# A nanobody against a Thermococcus CpXC protein

The target is a CpXC domain-containing protein from Thermococcus sp. 21S7: MSSSFVECKILSIKVPVKCLKCGNTFEVDAWIADEQTTEIKDMGPEVQRIIEYDGECPKCGNHLYFEIYSWEYPPGFLEEIEIDHKEGIDFT

The starting binder is a nanobody, numbered sequentially along its chain: QVQLVESGGGLVQAGGSLRLSCAASGSVTTDFSYGWYRQAPGKQRELVAAINQDGMIAYADSVKGRFTLSRDNAKNTVYLQMNSLKPEDTAVYYCNVVTIVNYWGQGTQVTVSS

Predicted starting complex, target first:
């Protein structure tokens, strides 16, 4: 019996999205695939994260994928987001 | 989509005050995270003040105690009250909303004469 979900300490975040096949809008649980401090600035560290999702639209089953980068600066504040790749999905 | 319109900039003597407004329209929600940035000639753009989706507010050290950020959710507007202005506060001030898409206003000029 695998218990890999219990042993994985992957942080997830909710991302509002729109399925491009059926137009359904909903939130997905995307996971943080990587996290690093890119710079120490005046108000604290700037933290970059790679955020990924791979799944299906709950309404129509369309395949949904994205990989985005986020920068947090100062701590607790979203500074910038860059979409690296997406399939079947748009952001709301 | 979101449109941001800044207003309230102008020319003011040192020691004076200005109040900037940033009005959001379009597909707005009450939990937007807003930032005020400024850029002086020949300098990099810098964060001045921000409010996150939880309502926490942060200020750059150079403006703490002089600038106050506030939000009026009924009007989808954030304000930057700038008191005790100094010539070094001279810059174009930009409003920013960060979601999965970064939205910027066109900026408003603030000029503080000595």
């Amino acid at each position: 019996m695998s218990s890999s979900f219990v042993e994985c300490k992957i942080l997830s975040i909710k991302v509002p999205v729109k399925c491009l096949k059926c137009g359904n809008t909903f939130e997905v649980d995307a996971w943080i695939a990587d996290e690093q401090t890119t710079e120490i600035k005046d108000m604290g560290p700037e933290v970059q994260r790679i955020i990924e999702y791979d799944g299906e639209c709950p309404k129509c089953g369309n395949h949904l994928y994205f990989e985005i980068y986020s920068w947090e600066y100062p701590p607790g504040f979203l500074e910038e987001i860059e979409i690296d790749h997406k399939e079947g999905i748009d952001f709301t | 989509q979101v449109q941001l319109v800044e207003s309230g900039g102008g020319l003011v003597q040192a020691g004076g005050s200005l109040r900037l407004s940033c009005a959001a329209s379009g597909s707005v929600t009450t939990d937007f995270s807003y930032g005020w940035y400024r850029q002086a000639p020949g300098k990099q753009r810098e964060l001045v003040a921000a409010i996150n989706q939880d309502g926490m507010i942060a200020y750059a050290d150079s403006v703490k105690g002089r600038f106050t950020l506030s939000r009026d959710n009924a009007k989808n507007t954030v304000y930057l009250q700038m008191n005790s202005l100094k010539p070094e506060d001279t810059a174009v001030y930009y409003c920013n909303v960060v979601t999965i898409v970064n939205y910027w206003g066109q900026g408003t000029q603030v000029t503080v004469s000595s």

The site centres on target strand residues Phe77 to Ile81. The binder's CDR2 loop gathers around Phe77, its CDR3 loop lies along Leu78 to Ile81, and its framework Leu47 rests on target Met43 and Pro74.

All structures and outcomes here are computed predictions, not assay results. We compare each mutant with the parent, the best design so far.

## CDR2 and CDR3 along the strand

Binder Met56 grazes target Phe77, and Thr99 grazes target Leu78 and Ile81. Would you call Met56→Leu with Thr99→Trp better, worse or a tie? Worse, by prediction, so the parent stays. Leu56 settles against Phe77 and Trp99 reaches target Pro16, but binder Ile100 leaves Ile81, a loss that may outweigh the gains.

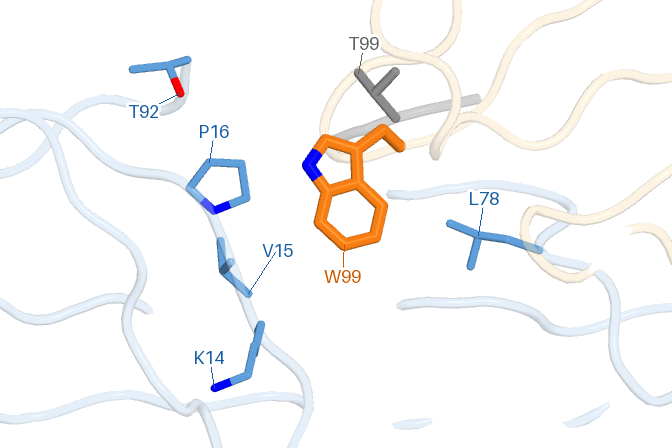
Thr99→Trp near target Pro16, Leu78 and Thr92, with the old side chain gray, the new one orange and target residues blue. The close-ups each come from a single predicted structure, whose polar contacts are dashed; only those that persist from model to model count as bonds in the text.

Binder Ala50 sits against target Phe77, and Val98 against target Leu78, Glu79 and Glu80. What do Ala50→Met and Val98→Leu do to binding? Predicted binding weakens. The mutant cannot be placed reliably on the target, so crowding by the larger side chains is only a guess.

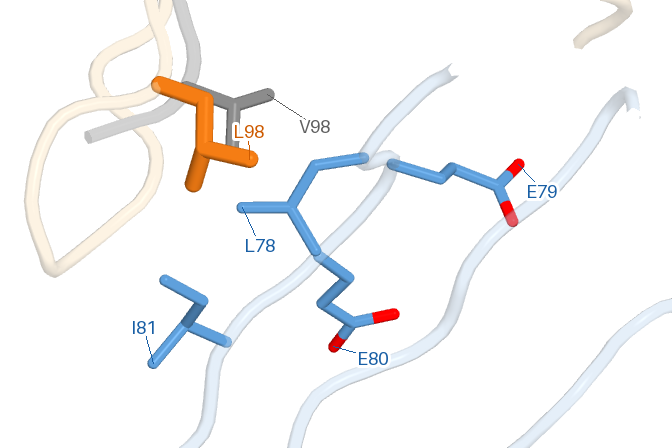
Val98→Leu beside target Leu78 to Ile81.

Binder Asn102 touches target Glu80 and hydrogen-bonds to the Ile81 backbone, while Met56 skims target Phe77. Which binds more strongly, the parent or Met56→Glu with Asn102→Arg? The mutant is predicted stronger and becomes the parent. Arg102 lies against target Glu79 and Glu80, hydrogen-bonding to the backbone of the first and forming a salt bridge with the second. Glu56 still only skims Phe77. A positive charge plausibly suits this acidic pair, though neither mutation is tested alone.

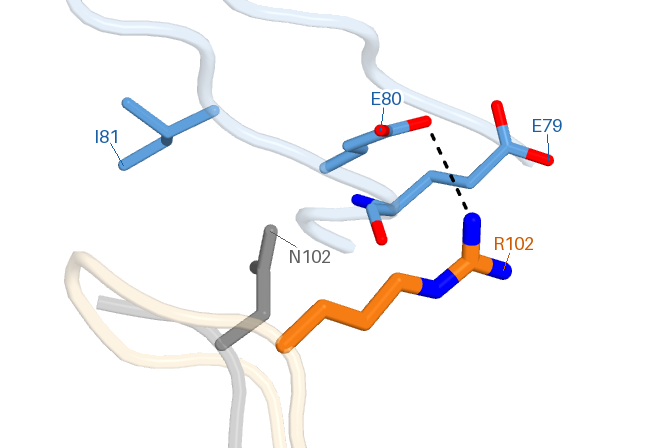
Asn102→Arg beside target Glu79, Glu80 and Ile81.

Binder Ile100 nestles among target Ile81, Ile83 and Phe91, while Ile57 hardly reaches target Phe77. If the binder carried Ile57→Pro and Ile100→Arg, would it bind more strongly? No, predicted binding is far weaker, and no dependable complex emerges. A charge in a greasy patch is probably costly, and proline may distort the CDR2 backbone.

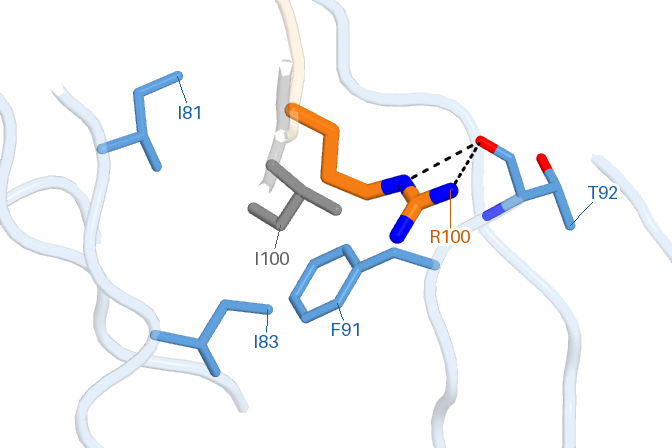
Ile100→Arg with target Ile81, Ile83 and Phe91.

Take binder Ile100 again, along with Val98, which covers target Leu78 to Glu80. Does a mutant with Val98→Ala and Ile100→Phe hold on as well as the parent? No, it is predicted to hold less well. Ala98 lets go of Glu80. Phe100 keeps target Ile81 but trades Ile83 and Phe91 for Ile13, Val15, Pro16 and Ile68, suggesting that the ring does not fit where isoleucine sits.

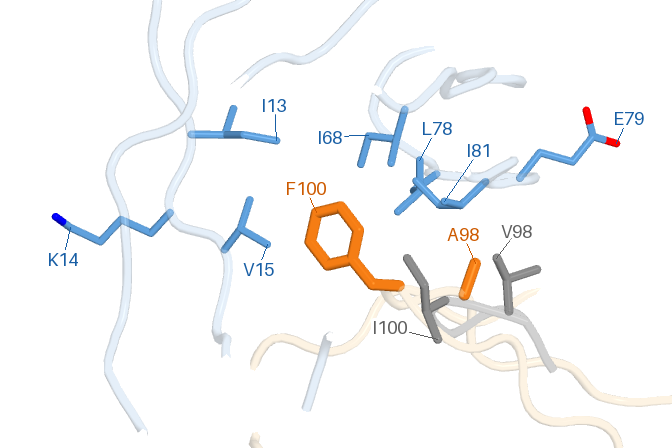
Ile100→Phe and Val98→Ala amid target Ile13, Val15, Ile68, Leu78 and Ile81.

Binder Ala50 offers target Phe77 just a methyl group, and Ile100 occupies its hydrophobic patch. Do Ala50→Gly and Ile100→Leu weaken or strengthen the association? They greatly weaken it in the prediction. Gly50 scarcely meets Phe77, Leu100 keeps target Ile81 and Phe91 but misses Ile83, and binder Leu47 loses target Tyr73. Even small changes of shape apparently loosen the fit.

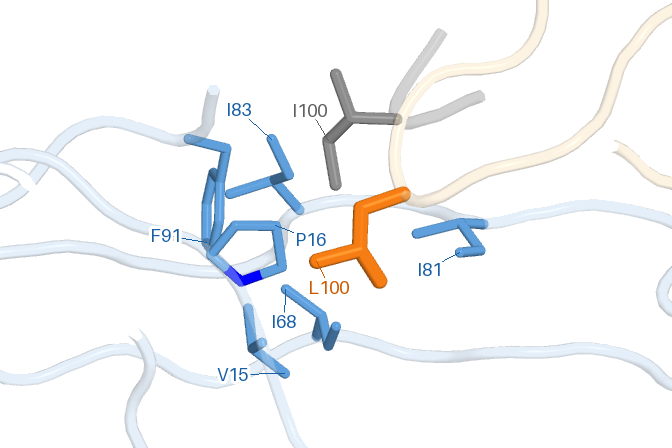
Ile100→Leu with target Ile68, Ile81, Ile83 and Phe91.

## CDR1 and its neighbouring loops

Binder Asp31 and Tyr34 have no lasting contact with the target. Is Asp31→Tyr with Tyr34→Trp better, worse or a tie? Better, as computed, and both mutations carry forward. Neither new ring touches the target steadily, but binder Ser33 now meets target Leu78, and binder Ala58 meets target Pro74. The benefit may be indirect, through how the loops sit.

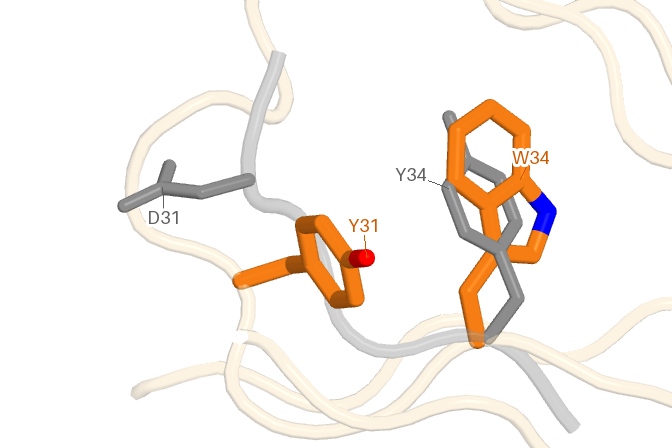
Asp31→Tyr and Tyr34→Trp, with the old binder laid onto the new pose and no target residue near enough to draw.

Binder Asn52 hydrogen-bonds to the target's Gly76 backbone and leans on Phe77, while Ile100 still meets target Ile81, Ile83 and Phe91. What follows from Asn52→Leu with Ile100→Tyr? Predicted binding becomes much weaker, with no trustworthy pose. Leucine's side chain cannot make that hydrogen bond, and tyrosine brings bulk and a hydroxyl to a nonpolar patch. Either could be responsible.

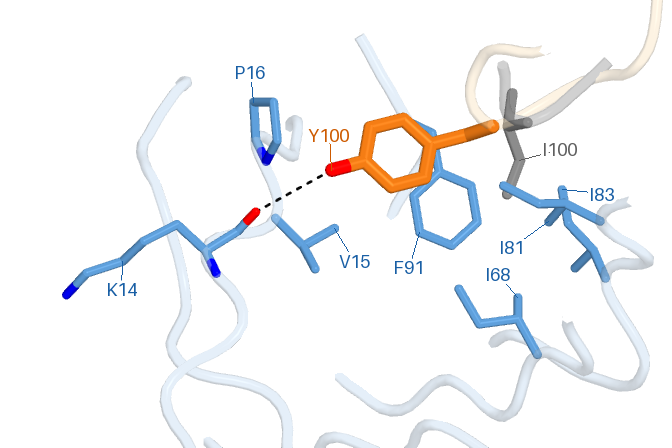
Ile100→Tyr with target Pro16, Ile68, Ile81, Ile83 and Phe91.

Binder Ala58 contacts target Pro74 and Phe77, and Tyr59 brushes target Met43. Which ranks higher, the parent or Ala58→Ser with Tyr59→Pro? The parent, by a wide predicted margin. Ser58 keeps Phe77 but loses Pro74, which binder Leu47 picks up, and Pro59 still brushes Met43. Serine may be too polar here, or proline may disturb the backbone.

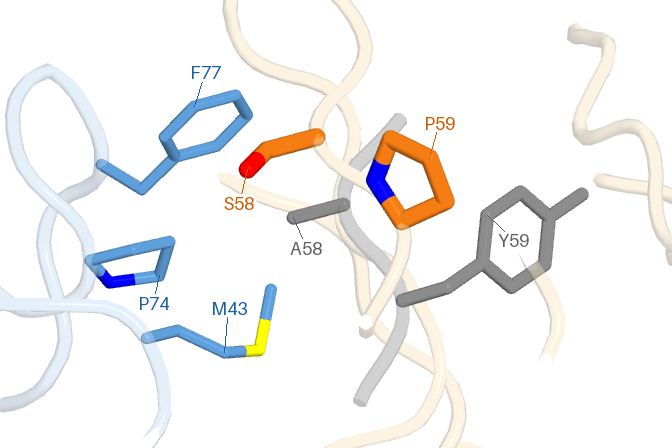
Ala58→Ser and Tyr59→Pro near target Met43, Pro74 and Phe77.

Binder Thr30 lightly touches target Pro16, and Phe32 presses on target Leu78. Would Thr30→Ser and Phe32→Leu strengthen binding? No, modelled binding falls sharply. Ser30 has no steady partner, while Leu32 keeps Leu78. Binder Ser33 loses Leu78, and target Pro74 again passes from binder Ala58 to Leu47, hinting that the binder sits differently.

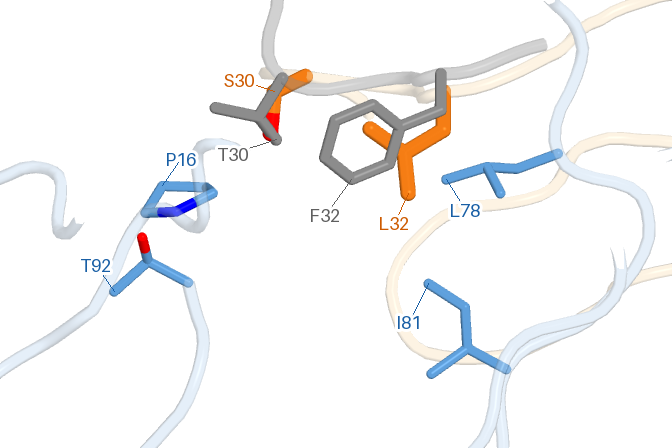
Phe32→Leu and Thr30→Ser near target Pro16, Leu78 and Ile81.

Binder Arg102 bonds to the target's Glu79 backbone and pairs with Glu80, while Thr30 skims target Pro16. With Thr30→Ser and Arg102→Lys, is the grip as good as before? No, it is predicted to slacken. Lys102 retains the hydrogen bond and touches Glu80, but the salt bridge disappears, so arginine's shape may matter as well as its charge. Ser30, again without steady contact, could share the blame.

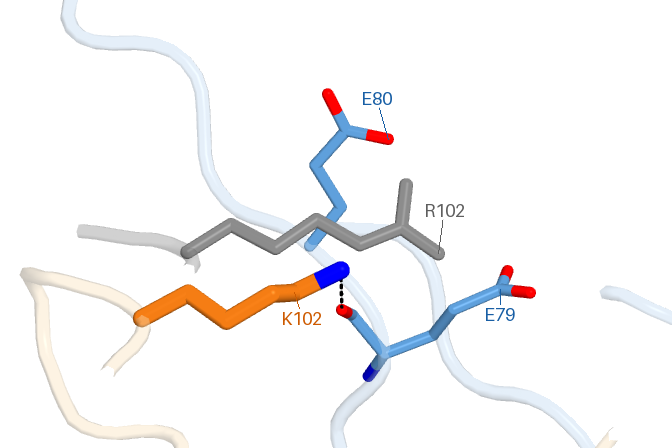
Arg102→Lys beside target Glu79 and Glu80.

Binder Tyr59 just reaches target Met43, and Ile100 spans target Ile81, Ile83 and Phe91. Do Tyr59→Gln and Ile100→Val tighten or loosen the association? They loosen it, by prediction. Gln59 stays at the fringe of Met43, while Val100 loses Ile81, probably because it is a carbon shorter.

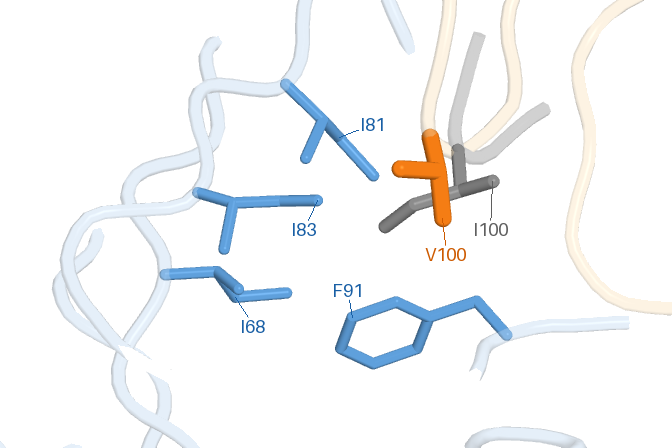
Ile100→Val with target Ile81, Ile83 and Phe91.

## Around target Pro16, Phe77 and Leu78

Binder Phe32 and Ser33 both contact target Leu78, with Ser33 also bonding to its backbone, and Thr99 grazes target Leu78 and Ile81. How would you tag Phe32→Ala, Ser33→Thr and Thr99→Ser together: better, worse or a tie? The prediction is better, giving a new parent. Ala32 loses steady contact and Ser99 remains marginal, but Thr33 keeps both Leu78 interactions and adds target Phe77. Binder Tyr31 now lies on target Pro16 and hydrogen-bonds to target Glu27, perhaps because removing the neighbouring ring lets CDR1 resettle.

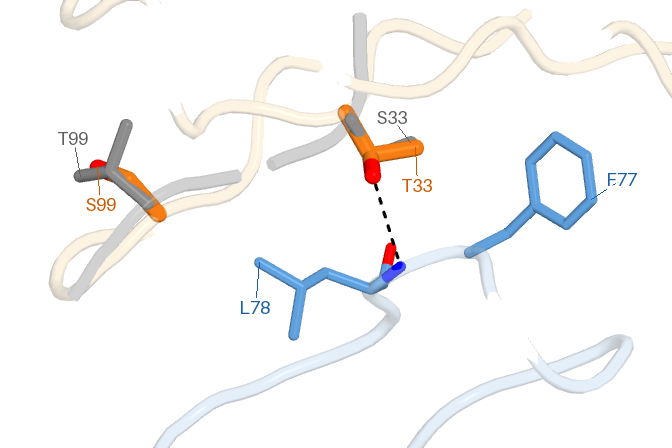
Ser33→Thr and Thr99→Ser near target Phe77 and Leu78.

Binder Glu56 only skims target Phe77, as Ser99 does target Leu78 and Ile81. What is the consequence of Glu56→Val with Ser99→Tyr? Predicted binding strengthens, and both are kept. Val56 lies against Phe77, and Tyr99 against target Pro16 and Thr92. This added packing seems to outweigh binder Ala58 losing target Pro74 and binder Ile100 losing target Ile83.

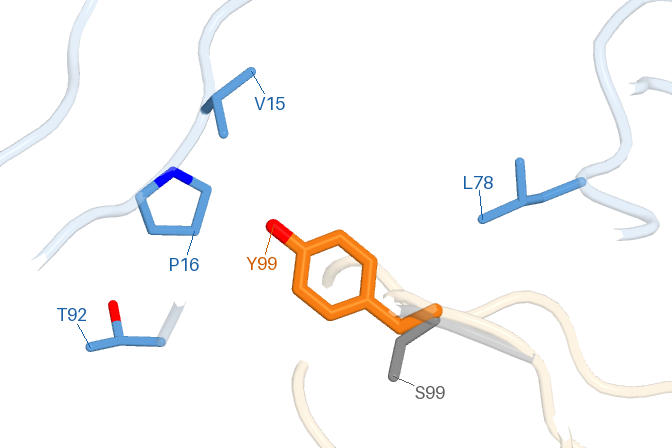
Ser99→Tyr near target Pro16, Leu78 and Thr92.

Binder Ala50 and Asn52 touch target Phe77, Asn52 also bonds to target Gly76, and Ile100 rests on target Ile81 and Phe91. Which binds more strongly, the parent or a mutant with Ala50→Leu, Asn52→Leu and Ile100→Phe? The parent is predicted far stronger. The mutant's placement is uncertain, but extra bulk and a lost hydrogen bond are plausible causes.

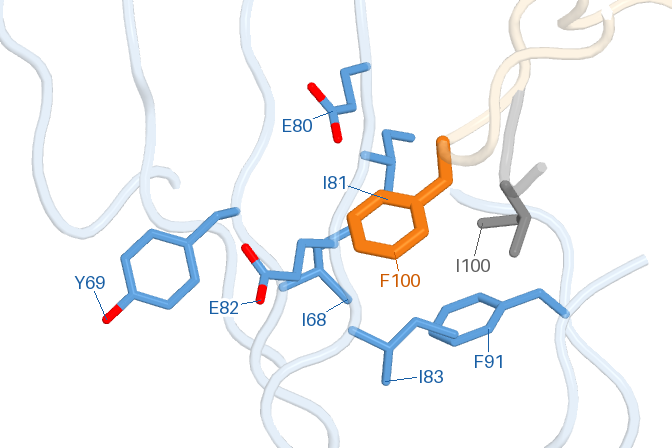
Ile100→Phe near target Ile68, Ile81, Ile83 and Phe91, with the mutant laid onto the parent's pose.

Binder Tyr31 and Tyr99 share target Pro16, the first also bonding to target Glu27 and the second touching target Thr92. Would Tyr31→Trp and Tyr99→Arg make binding stronger? No, it is predicted to be far weaker. Trp31 spreads over target Ile13, Val15, Pro16, Ile51, Ile68, Leu78 and Ile81, while binder Thr29 gains Thr92 and binder Ile100 regains target Ile83. Yet the Glu27 bond is gone, and Arg99 only grazes Ile81 and Thr92. The broader contact apparently cannot replace what the tyrosines supply.

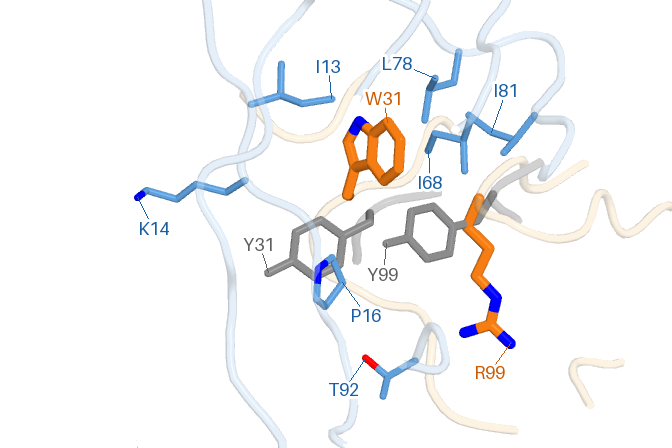
Tyr31→Trp and Tyr99→Arg amid target Ile13, Pro16, Ile68, Leu78, Ile81 and Thr92.

## The whole interface

The best design, predicted to bind far better than the start, carries Asp31→Tyr, Phe32→Ala, Ser33→Thr, Tyr34→Trp, Met56→Val, Thr99→Tyr and Asn102→Arg.

Its sequence is: QVQLVESGGGLVQAGGSLRLSCAASGSVTTYATWGWYRQAPGKQRELVAAINQDGVIAYADSVKGRFTLSRDNAKNTVYLQMNSLKPEDTAVYYCNVVYIVRYWGQGTQVTVSS

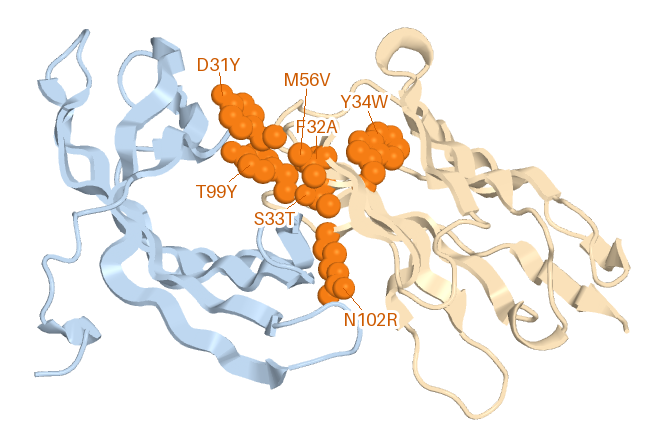
The final complex, with the target pale blue, the binder pale orange and side chains that differ from the start as orange spheres.

So what does this target want? Around its Phe77, the predictions favor compact nonpolar binder residues: Ala50, Val56 and Ala58. They favor hydrogen bonds to the target backbone, from Asn52 to Gly76, Thr33 to Leu78 and Arg102 to Glu79, with the arginine also pairing with target Glu80. They favor binder Val98 along the strand, Ile100 against target Ile81 and Phe91, and tyrosines at binder positions 31 and 99 beside target Pro16.

The predictions disfavor resizing binder Ala50 or Val98, replacing Asn52 with leucine or Arg102 with lysine, putting proline at 57 or 59, and placing tryptophan or arginine at 99. Every mutant that replaces Ile100 also fares worse. Because the mutations always come in groups, each of these preferences remains an inference.